A lysine projects from a strand of the target, with an aspartate and a glutamate close by and hydrophobic side chains lining the surface beyond. The target is a carbohydrate kinase from a Gammaproteobacteria bacterium, possibly a single domain of it, and its partner is a 77-residue minibinder. All structures and binding effects described here are computed predictions, not measurements.

Target sequence: MSVSERRELVGKSGASSSVLCVGETLWDVLPNGEFLGGAPLNVAAHLARLGVSSRLLSRVGDDARGREALARIHTLGVDTSLVQLDPRHPTGIAETVLDALGSASFRFPGPAAWDALEATAPALAAAAGATLVFGTLAQRNPASAAAIERLAAVAGWRVFDANLRAPHDDREIALRALAHAHFVKLNDHEVEVFARWLGVPQTAAALQSRLMAQFGTRSLCVTEGARGGTAG

Starting binder sequence: GTIQMIFFDEEDDEEVAAAVSIPAPDELDDLMDSDEFDDLAREVLSAFSDDDDDDETEELEYRFRIGVAALAAEFQQ

Predicted structure:
Amino acid sequence: MSVSERRELVGKSGASSSVLCVGETLWDVLPNGEFLGGAPLNVAAHLARLGVSSRLLSRVGDDARGREALARIHTLGVDTSLVQLDPRHPTGIAETVLDALGSASFRFPGPAAWDALEATAPALAAAAGATLVFGTLAQRNPASAAAIERLAAVAGWRVFDANLRAPHDDREIALRALAHAHFVKLNDHEVEVFARWLGVPQTAAALQSRLMAQFGTRSLCVTEGARGGTAG
Amino acid sequence: GTIQMIFFDEEDDEEVAAAVSIPAPDELDDLMDSDEFDDLAREVLSAFSDDDDDDETEELEYRFRIGVAALAAEFQQ
Repeated sequence: MSVSERRELVGKSGASSSVLCVGETLWDVLPNGEFLGGAPLNVAAHLARLGVSSRLLSRVGDDARGREALARIHTLGVDTSLVQLDPRHPTGIAETVLDALGSASFRFPGPAAWDALEATAPALAAAAGATLVFGTLAQRNPASAAAIERLAAVAGWRVFDANLRAPHDDREIALRALAHAHFVKLNDHEVEVFARWLGVPQTAAALQSRLMAQFGTRSLCVTEGARGGTAG
Repeated sequence: GTIQMIFFDEEDDEEVAAAVSIPAPDELDDLMDSDEFDDLAREVLSAFSDDDDDDETEELEYRFRIGVAALAAEFQQ
């Protein structure tokens, strides 16, 4: 295989690329306070701790929560230059709700600022040739999904961190995300969910074979014993 | 307790899997900030790569670090 052919294998060209994490920034609203969150933000912050250059592409509202989010993101050592300001939608939140049996779940009121991500010229320039990390929650709204697809089209390597969050764990959104992905990260619960959706045995081995054959997945990372998204 | 990180790679006609034990959330922060993390990353690389290919080695380390970051982020939910 020539050097050019090896370089065209996307999974082999990502090692020196900067990482762009894209998606939601939100406040977890809990009885004991509000806590800044969002999977793409947390991934970006942890990558910085691990010596990987990373940036966050997200969107917050022109409001007190948005201003505080920007300050906290900066304090975490994450570059805020690609965090967009939404003049119409509030900074996103996650709320804990209890069902009739007392079981807790999360609600993500919308539309939130992260539902209106824009593939601006600076965002596309940052994504060009970079490693793009994306999930499912931010793709619940077609506007942000379209922006993420535009970013994925110019990225050098694409990482799908499923991070399924009910009720936004939509099968069609997740399967479309797989079609853009070279590297997929799932926990053990998500292995079961994706295997069920695709009609294969609920094992990492069966799922990885199907992902590679149907979606062109180059690499799969499975974490077993992780918290999961349900009563585990 | 520990969490198993298992990697599958589609390269060539064979699937390659390696498993790495990662400490549970209360110890993961300490590991990520420590010199021991680099040793663990190297251990993962030797399980996955033919040491003759520097580009492949860098790419595998990159994937490992992304996987750990995603795992750590999941614990914050």

The binder's first strand pairs with the target strand running from S219 to E224. Its third helix lies between the target's sheet, which carries that lysine, K185, and the target helix bearing H46, R49 and L50. Its first helix meets R49. Substitutions are always in the binder, and the residues they contact are the target's.

The first design combines Y62L and A70I in the third helix. Y62 packs on V19 and hydrogen-bonds to T131 and the S17 backbone, while A70 touches only K185. Predicted binding is stronger, and this design becomes the current lead. L62 trades the tyrosine's contacts for packing on V52, and I70 reaches V43 and D161 as well as K185. The larger side chain at 70 plausibly fills space that alanine leaves empty, though the credit cannot be divided between the substitutions.

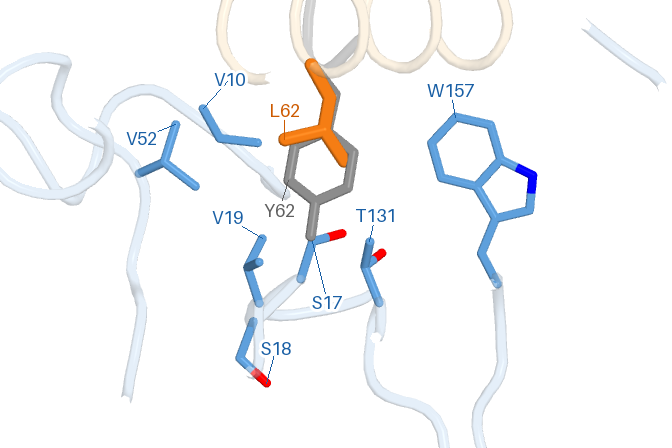
Y62L near target V19, V52 and T131, with the old side chain gray, the new one orange and target residues blue. Only one of the repeated predictions is pictured each time, with dashes for its possible hydrogen bonds; the description keeps to bonds found in a majority of the models.

Next come M32E and L62M. M32, in the first helix, packs on H46, R49 and L50 and makes a backbone hydrogen bond to R6; L62 rests on V52. The result is expected to be a weaker binder than the current lead. E32 gains a salt bridge to R49 and a hydrogen bond to H46, and M62 adds S17. The cost of stripping water from a carboxylate beside L50 may outweigh those gains.

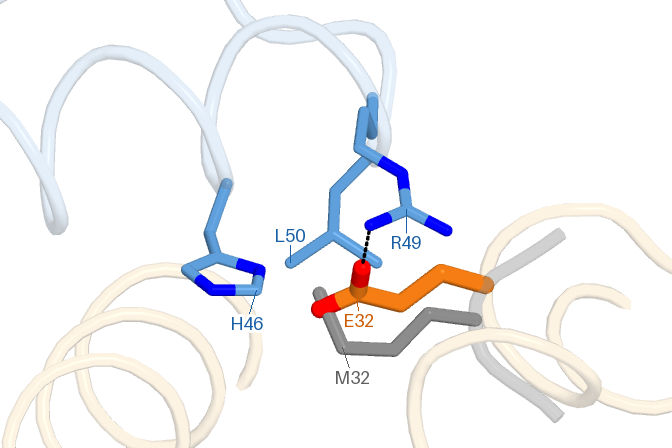
M32E beside target H46, R49 and L50.

D9Y replaces a strand residue that only grazes M212, R218 and S219, and A73N replaces a helix residue packed on N42 and V43. Predicted binding is about the same, so the lead stays. Y9 remains peripheral, while N73 hydrogen-bonds to N42 and exchanges V43 for A39, apparently an even trade.

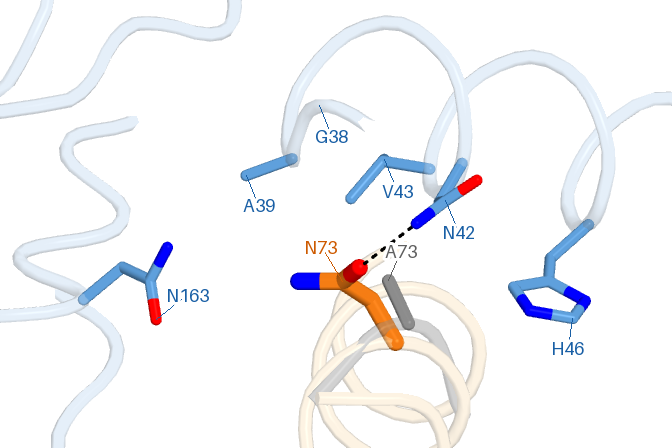
A73N with target A39, N42 and V43.

Another design carries I6L, F7Y, F37L and A73L. In the current lead, I6 pairs its backbone with V222 and packs on E224, F7 touches C221, F37 touches L50, and A73 sits against N42 and V43. Predicted binding is far weaker. The pose shifts, L6 loses E224, and binder I66 leaves F183. L73 adds A39, but its bulk may push the helix out of place; any of the other substitutions could also contribute.

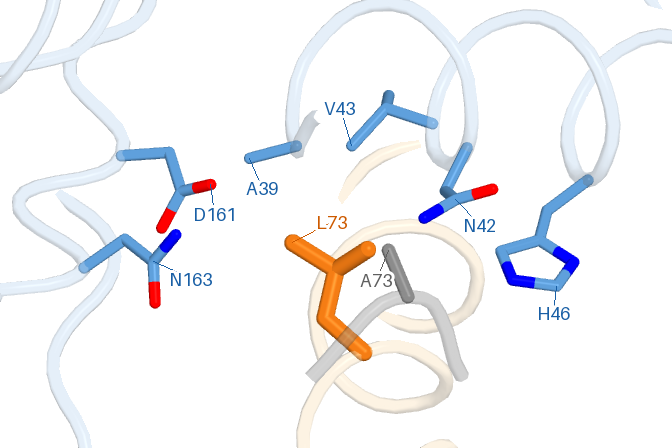
A73L among target A39, N42, V43 and H46.

M5F, M32K, I66F and A72L all alter packing residues: M5 lies on C221 and T223, M32 on the H46 helix, I66 on V159 and F183, and A72 on H46. This is expected to be a much weaker binder, and no reliable pose emerges. Larger side chains may crowd the interface, and K32 would bring a positive charge near R49.

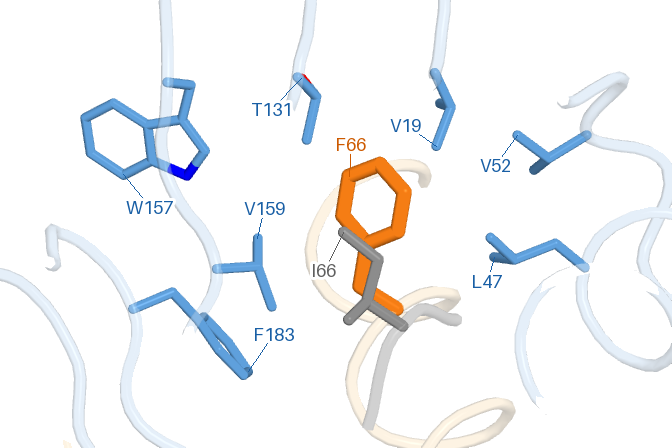
I66F near target L47, V159 and F183.

E15D shortens a second-strand residue that skims A205. With it comes R63K, where the arginine packs on W157, F183 and S219 and hydrogen-bonds to S219. Predicted binding hardly changes. D15 has no lasting contact, and K63 reproduces those of the arginine, suggesting that a long chain with a polar tip is sufficient.

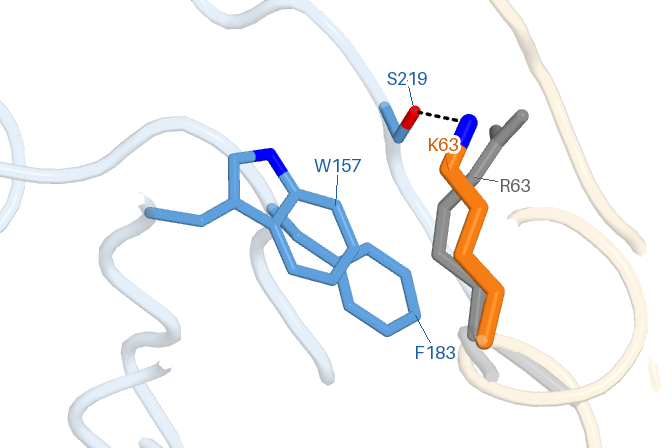
R63K against target W157, F183 and S219.

M5F returns with V68L, altering the residues that pack on C221 and T223 and on L50, respectively. Predicted binding is far weaker. The binder shifts, F5 keeps C221 but loses T223, and L68 is almost clear of L50 despite its greater size. Both designs containing M5F fare poorly, which hints that a rigid ring fits badly here, although neither tests it alone.

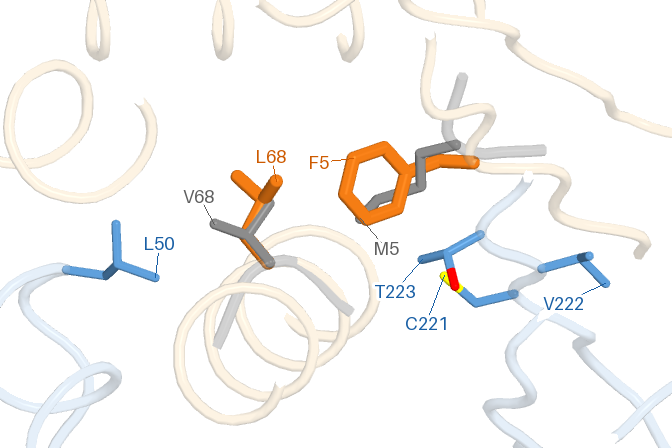
M5F and V68L with target C221, T223 and L50.

The following design joins I3H, F37M, D38K and E74L. I3 packs on T223 and A226, F37 on L50, and D38 forms a salt bridge with R6. E74 bridges to K185 while lying close to the like charges of D161 and E190. A much weaker binder is expected, and the model cannot place it with confidence. Removing both salt bridges is a plausible cause, whatever relief leucine offers from the neighboring acids.

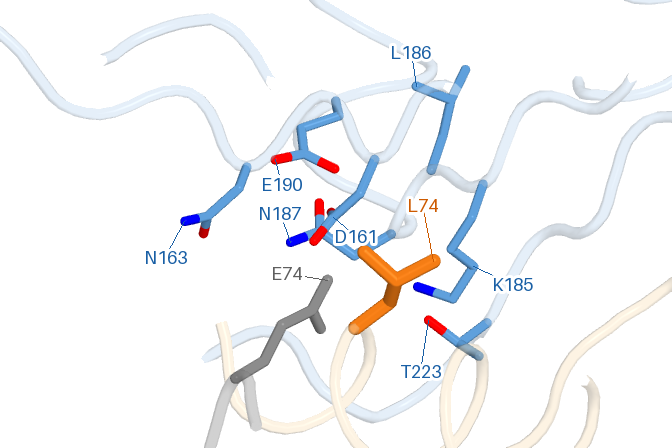
E74L, laid onto the earlier design's pose, near target D161, K185 and E190.

Q4G, F8S, E58P and E74F come next. Q4 pairs its backbone with E224, and F8 pairs with L220 while packing on A204, A205, Q208 and L220. E58 touches S13, and E74 holds K185. Predicted binding is far weaker, with no dependable pose. Serine cannot replace the broad packing of F8, glycine loosens strands, proline disrupts helices, and the K185 partner is gone, so several explanations compete.

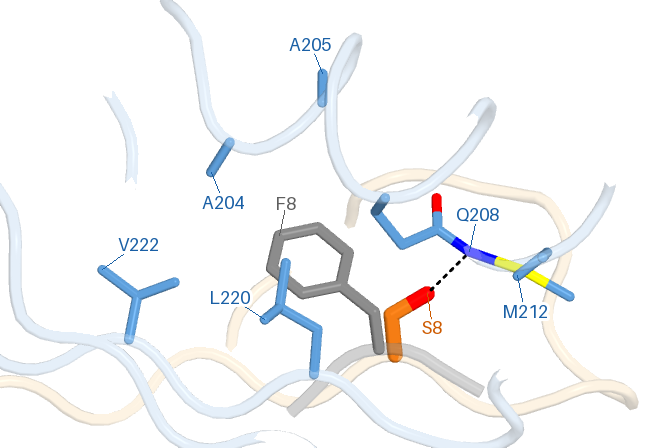
F8S near target A204, A205, Q208 and L220.

Q4K, D13G, I66L and I70M change a strand residue paired with E224, a loop residue with no regular contact, and the isoleucines lying on V159 and F183 and on V43, D161 and K185. Predicted binding is essentially unchanged. K4 preserves the backbone pairing, L66 exchanges V159 for L47, and M70 adds V159. The helix face seems to accept different aliphatic shapes so long as the space stays filled.

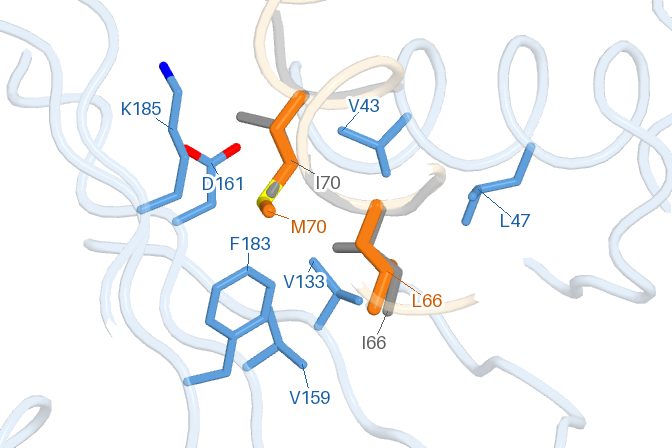
I70M and I66L among target V43, L47, V159, F183 and K185.

In the design with F7A, D29G, R63Y and A69M, the outgoing residues are F7 on C221, D29 with its salt bridge and backbone hydrogen bond to R49, R63 on W157, F183 and S219, and A69 against H46 and L47. It is expected to be a far weaker binder, and its placement is uncertain. Position 29 loses its charge, and methionine may be too large where alanine closely approaches the target helix.

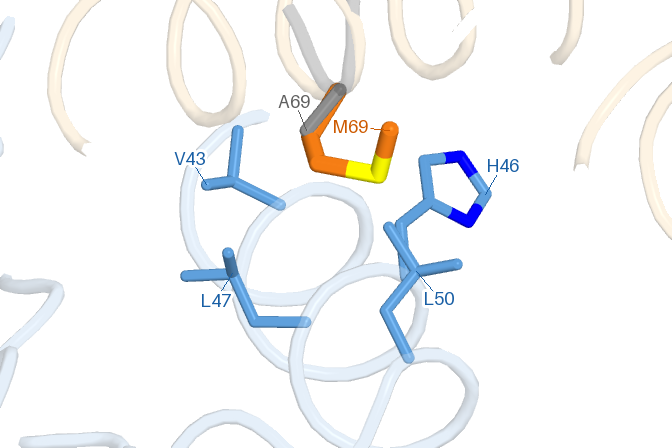
A69M facing target V43, H46, L47 and L50.

E10K, D55K, R65Q and A69T are tried together. E10 packs on M212 and R218, D55 makes no steady contact, R65 touches V52 and hydrogen-bonds to the L50 backbone, and A69 meets H46 and L47. Predicted binding is much weaker. K10 no longer packs on R218, which may repel it, and Q65 packs on L50 without the hydrogen bond. T69 keeps the same neighbors, but binder I3 and M5 lose packing, perhaps because the branched side chain disturbs the fit.

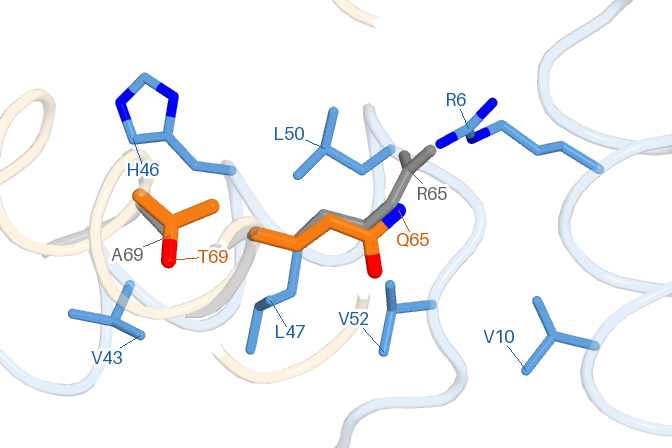
A69T and R65Q with target H46, L47, L50 and V52.

M5L and R63Q revisit the methionine on C221 and T223 and the arginine on W157, F183 and S219. Predicted binding stays level, although the pose moves. L5 retains C221, and Q63 keeps F183 and the hydrogen bond to S219. A positive charge at 63 thus appears dispensable. L5 loses T223 just as F5 does, so that loss alone is unlikely to explain the M5F results.

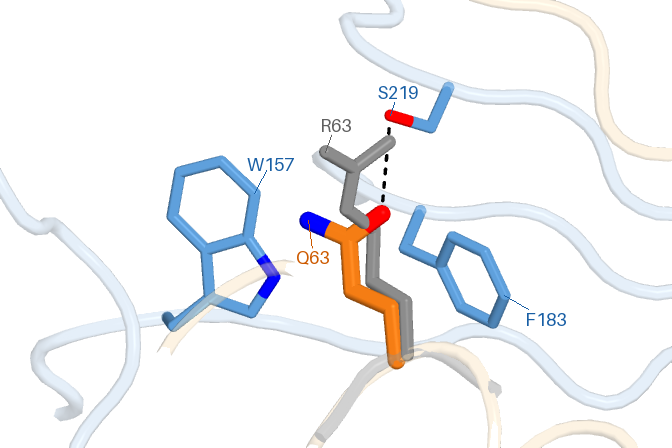
R63Q near target W157, F183 and S219.

D29N neutralizes the partner of R49, and S34W replaces a loop serine whose backbone hydrogen-bonds to R6. The design is expected to be a far weaker binder. N29 holds no steady contact, while W34 packs on A45, H46 and R49 and binder M32 comes away from H46 and L50. The tryptophan appears to displace existing packing just as the salt bridge disappears.

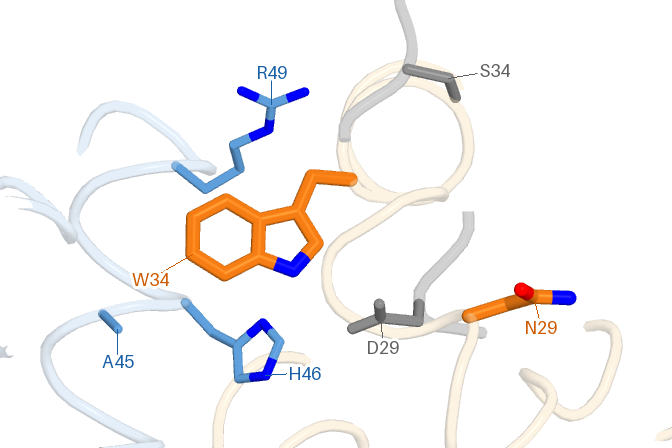
S34W and D29N, with the old binder laid onto the new pose, beside target A45, H46 and R49.

A further design has I6Q, F7Y, E58D and R63H, at positions touching V222 and E224, C221, S13, and the W157, F183 and S219 patch, respectively. Predicted binding is weaker. Y7 gains F183 and D58 bridges to R7, but Q6 stops packing on E224 and H63 loses S219. Both designs that replace I6 and introduce Y7 fall behind, so the strand may prefer its original pair.

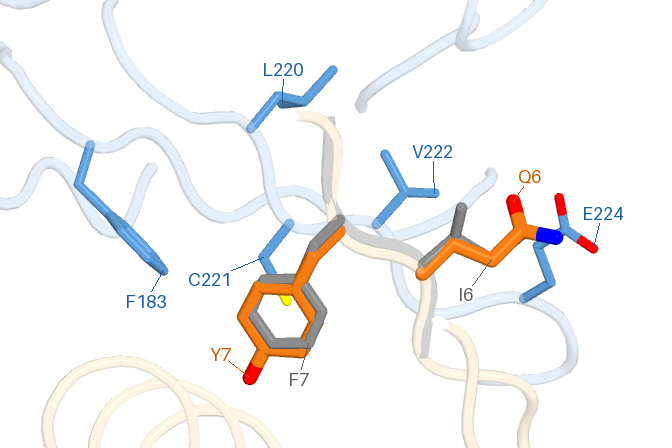
I6Q and F7Y with target F183, C221, V222 and E224.

E58W and L62V alter the helix residues touching S13 and V52. There is no clear change in predicted binding. W58 spreads over V10, G11 and S17, while V62 loses steady contact. The gain may offset the loss, or neither position may contribute much.

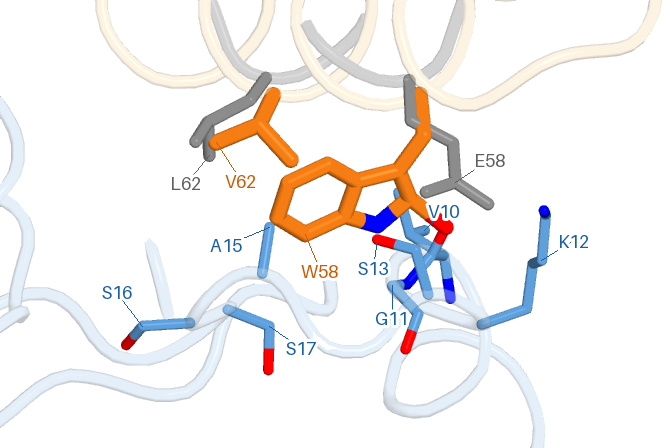
E58W and L62V near target V10, G11, S13 and S17.

D9L, D29E, G67A and F75Y form the next design. D9 brushes M212, R218 and S219, D29 pairs with R49, G67 scarcely reaches K185, and F75 packs on A226. This is expected to be a stronger binder and becomes the current lead, with all its substitutions carried forward. L9 packs on S219, E29 packs on R49 while keeping the salt bridge, A67 meets C221, and Y75 only skims A226 and R227. Modest added packing and alanine's preference for helices could explain the gain, but no substitution is isolated.

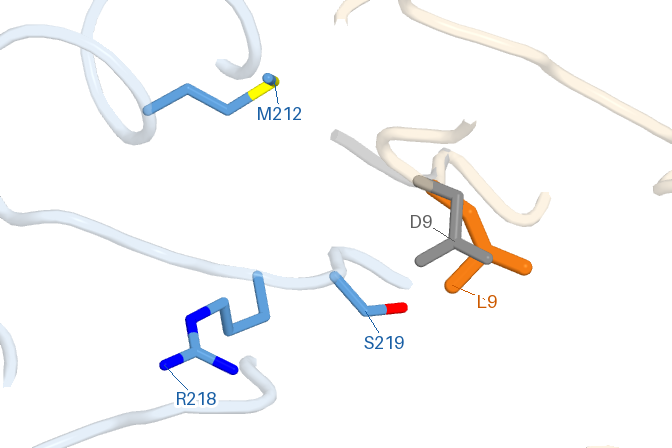
D9L beside target M212, R218 and S219.

On this new background, I66L and A72T change residues that pack on L47 and V159 and on H46. Predicted binding is about the same, and the lead is retained. L66 keeps L47 but loses V159, and T72 still touches H46, consistent with some latitude at both positions.

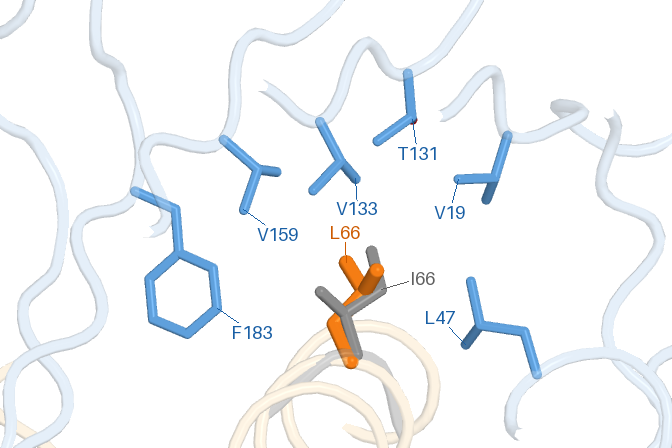
I66L near target L47, V159 and F183.

The best design overall carries D9L, D29E, Y62L, G67A, A70I and F75Y. Its modelled interface is confident, and its predicted binding is stronger than that of the starting design.

Final binder sequence: GTIQMIFFLEEDDEEVAAAVSIPAPDELEDLMDSDEFDDLAREVLSAFSDDDDDDETEELELRFRIAVAILAAEYQQ

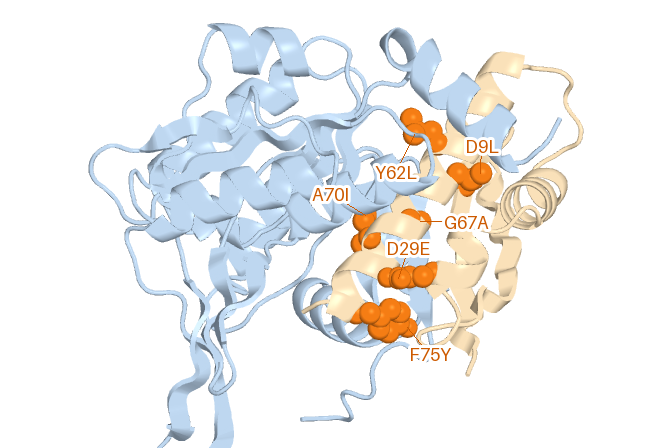
The final complex, with the target pale blue, the binder pale orange and side chains that differ from the start as orange spheres.

The predictions favor a binder that pairs a strand with target L220, V222 and E224 and lays an aliphatic helix face across V43, L47 and V159. On the binder strand, they favor methionine or leucine at 5 and retaining I6, F7 and F8. On the helix, isoleucine or leucine suits 66, isoleucine or methionine suits 70, and alanine suits 67 and 69. Position 63 accepts arginine, lysine or glutamine. Binder M32 and F37 cover target L50, while acids at 29 and 74 meet target R49 and K185.

Most evidence on what to avoid comes from combined substitutions. With that caution, the predictions disfavor removing either of those acids, charging position 32, enlarging 69, and placing rings at 5, 34, 63 or 66. A new contact seems to help only when the existing fit survives.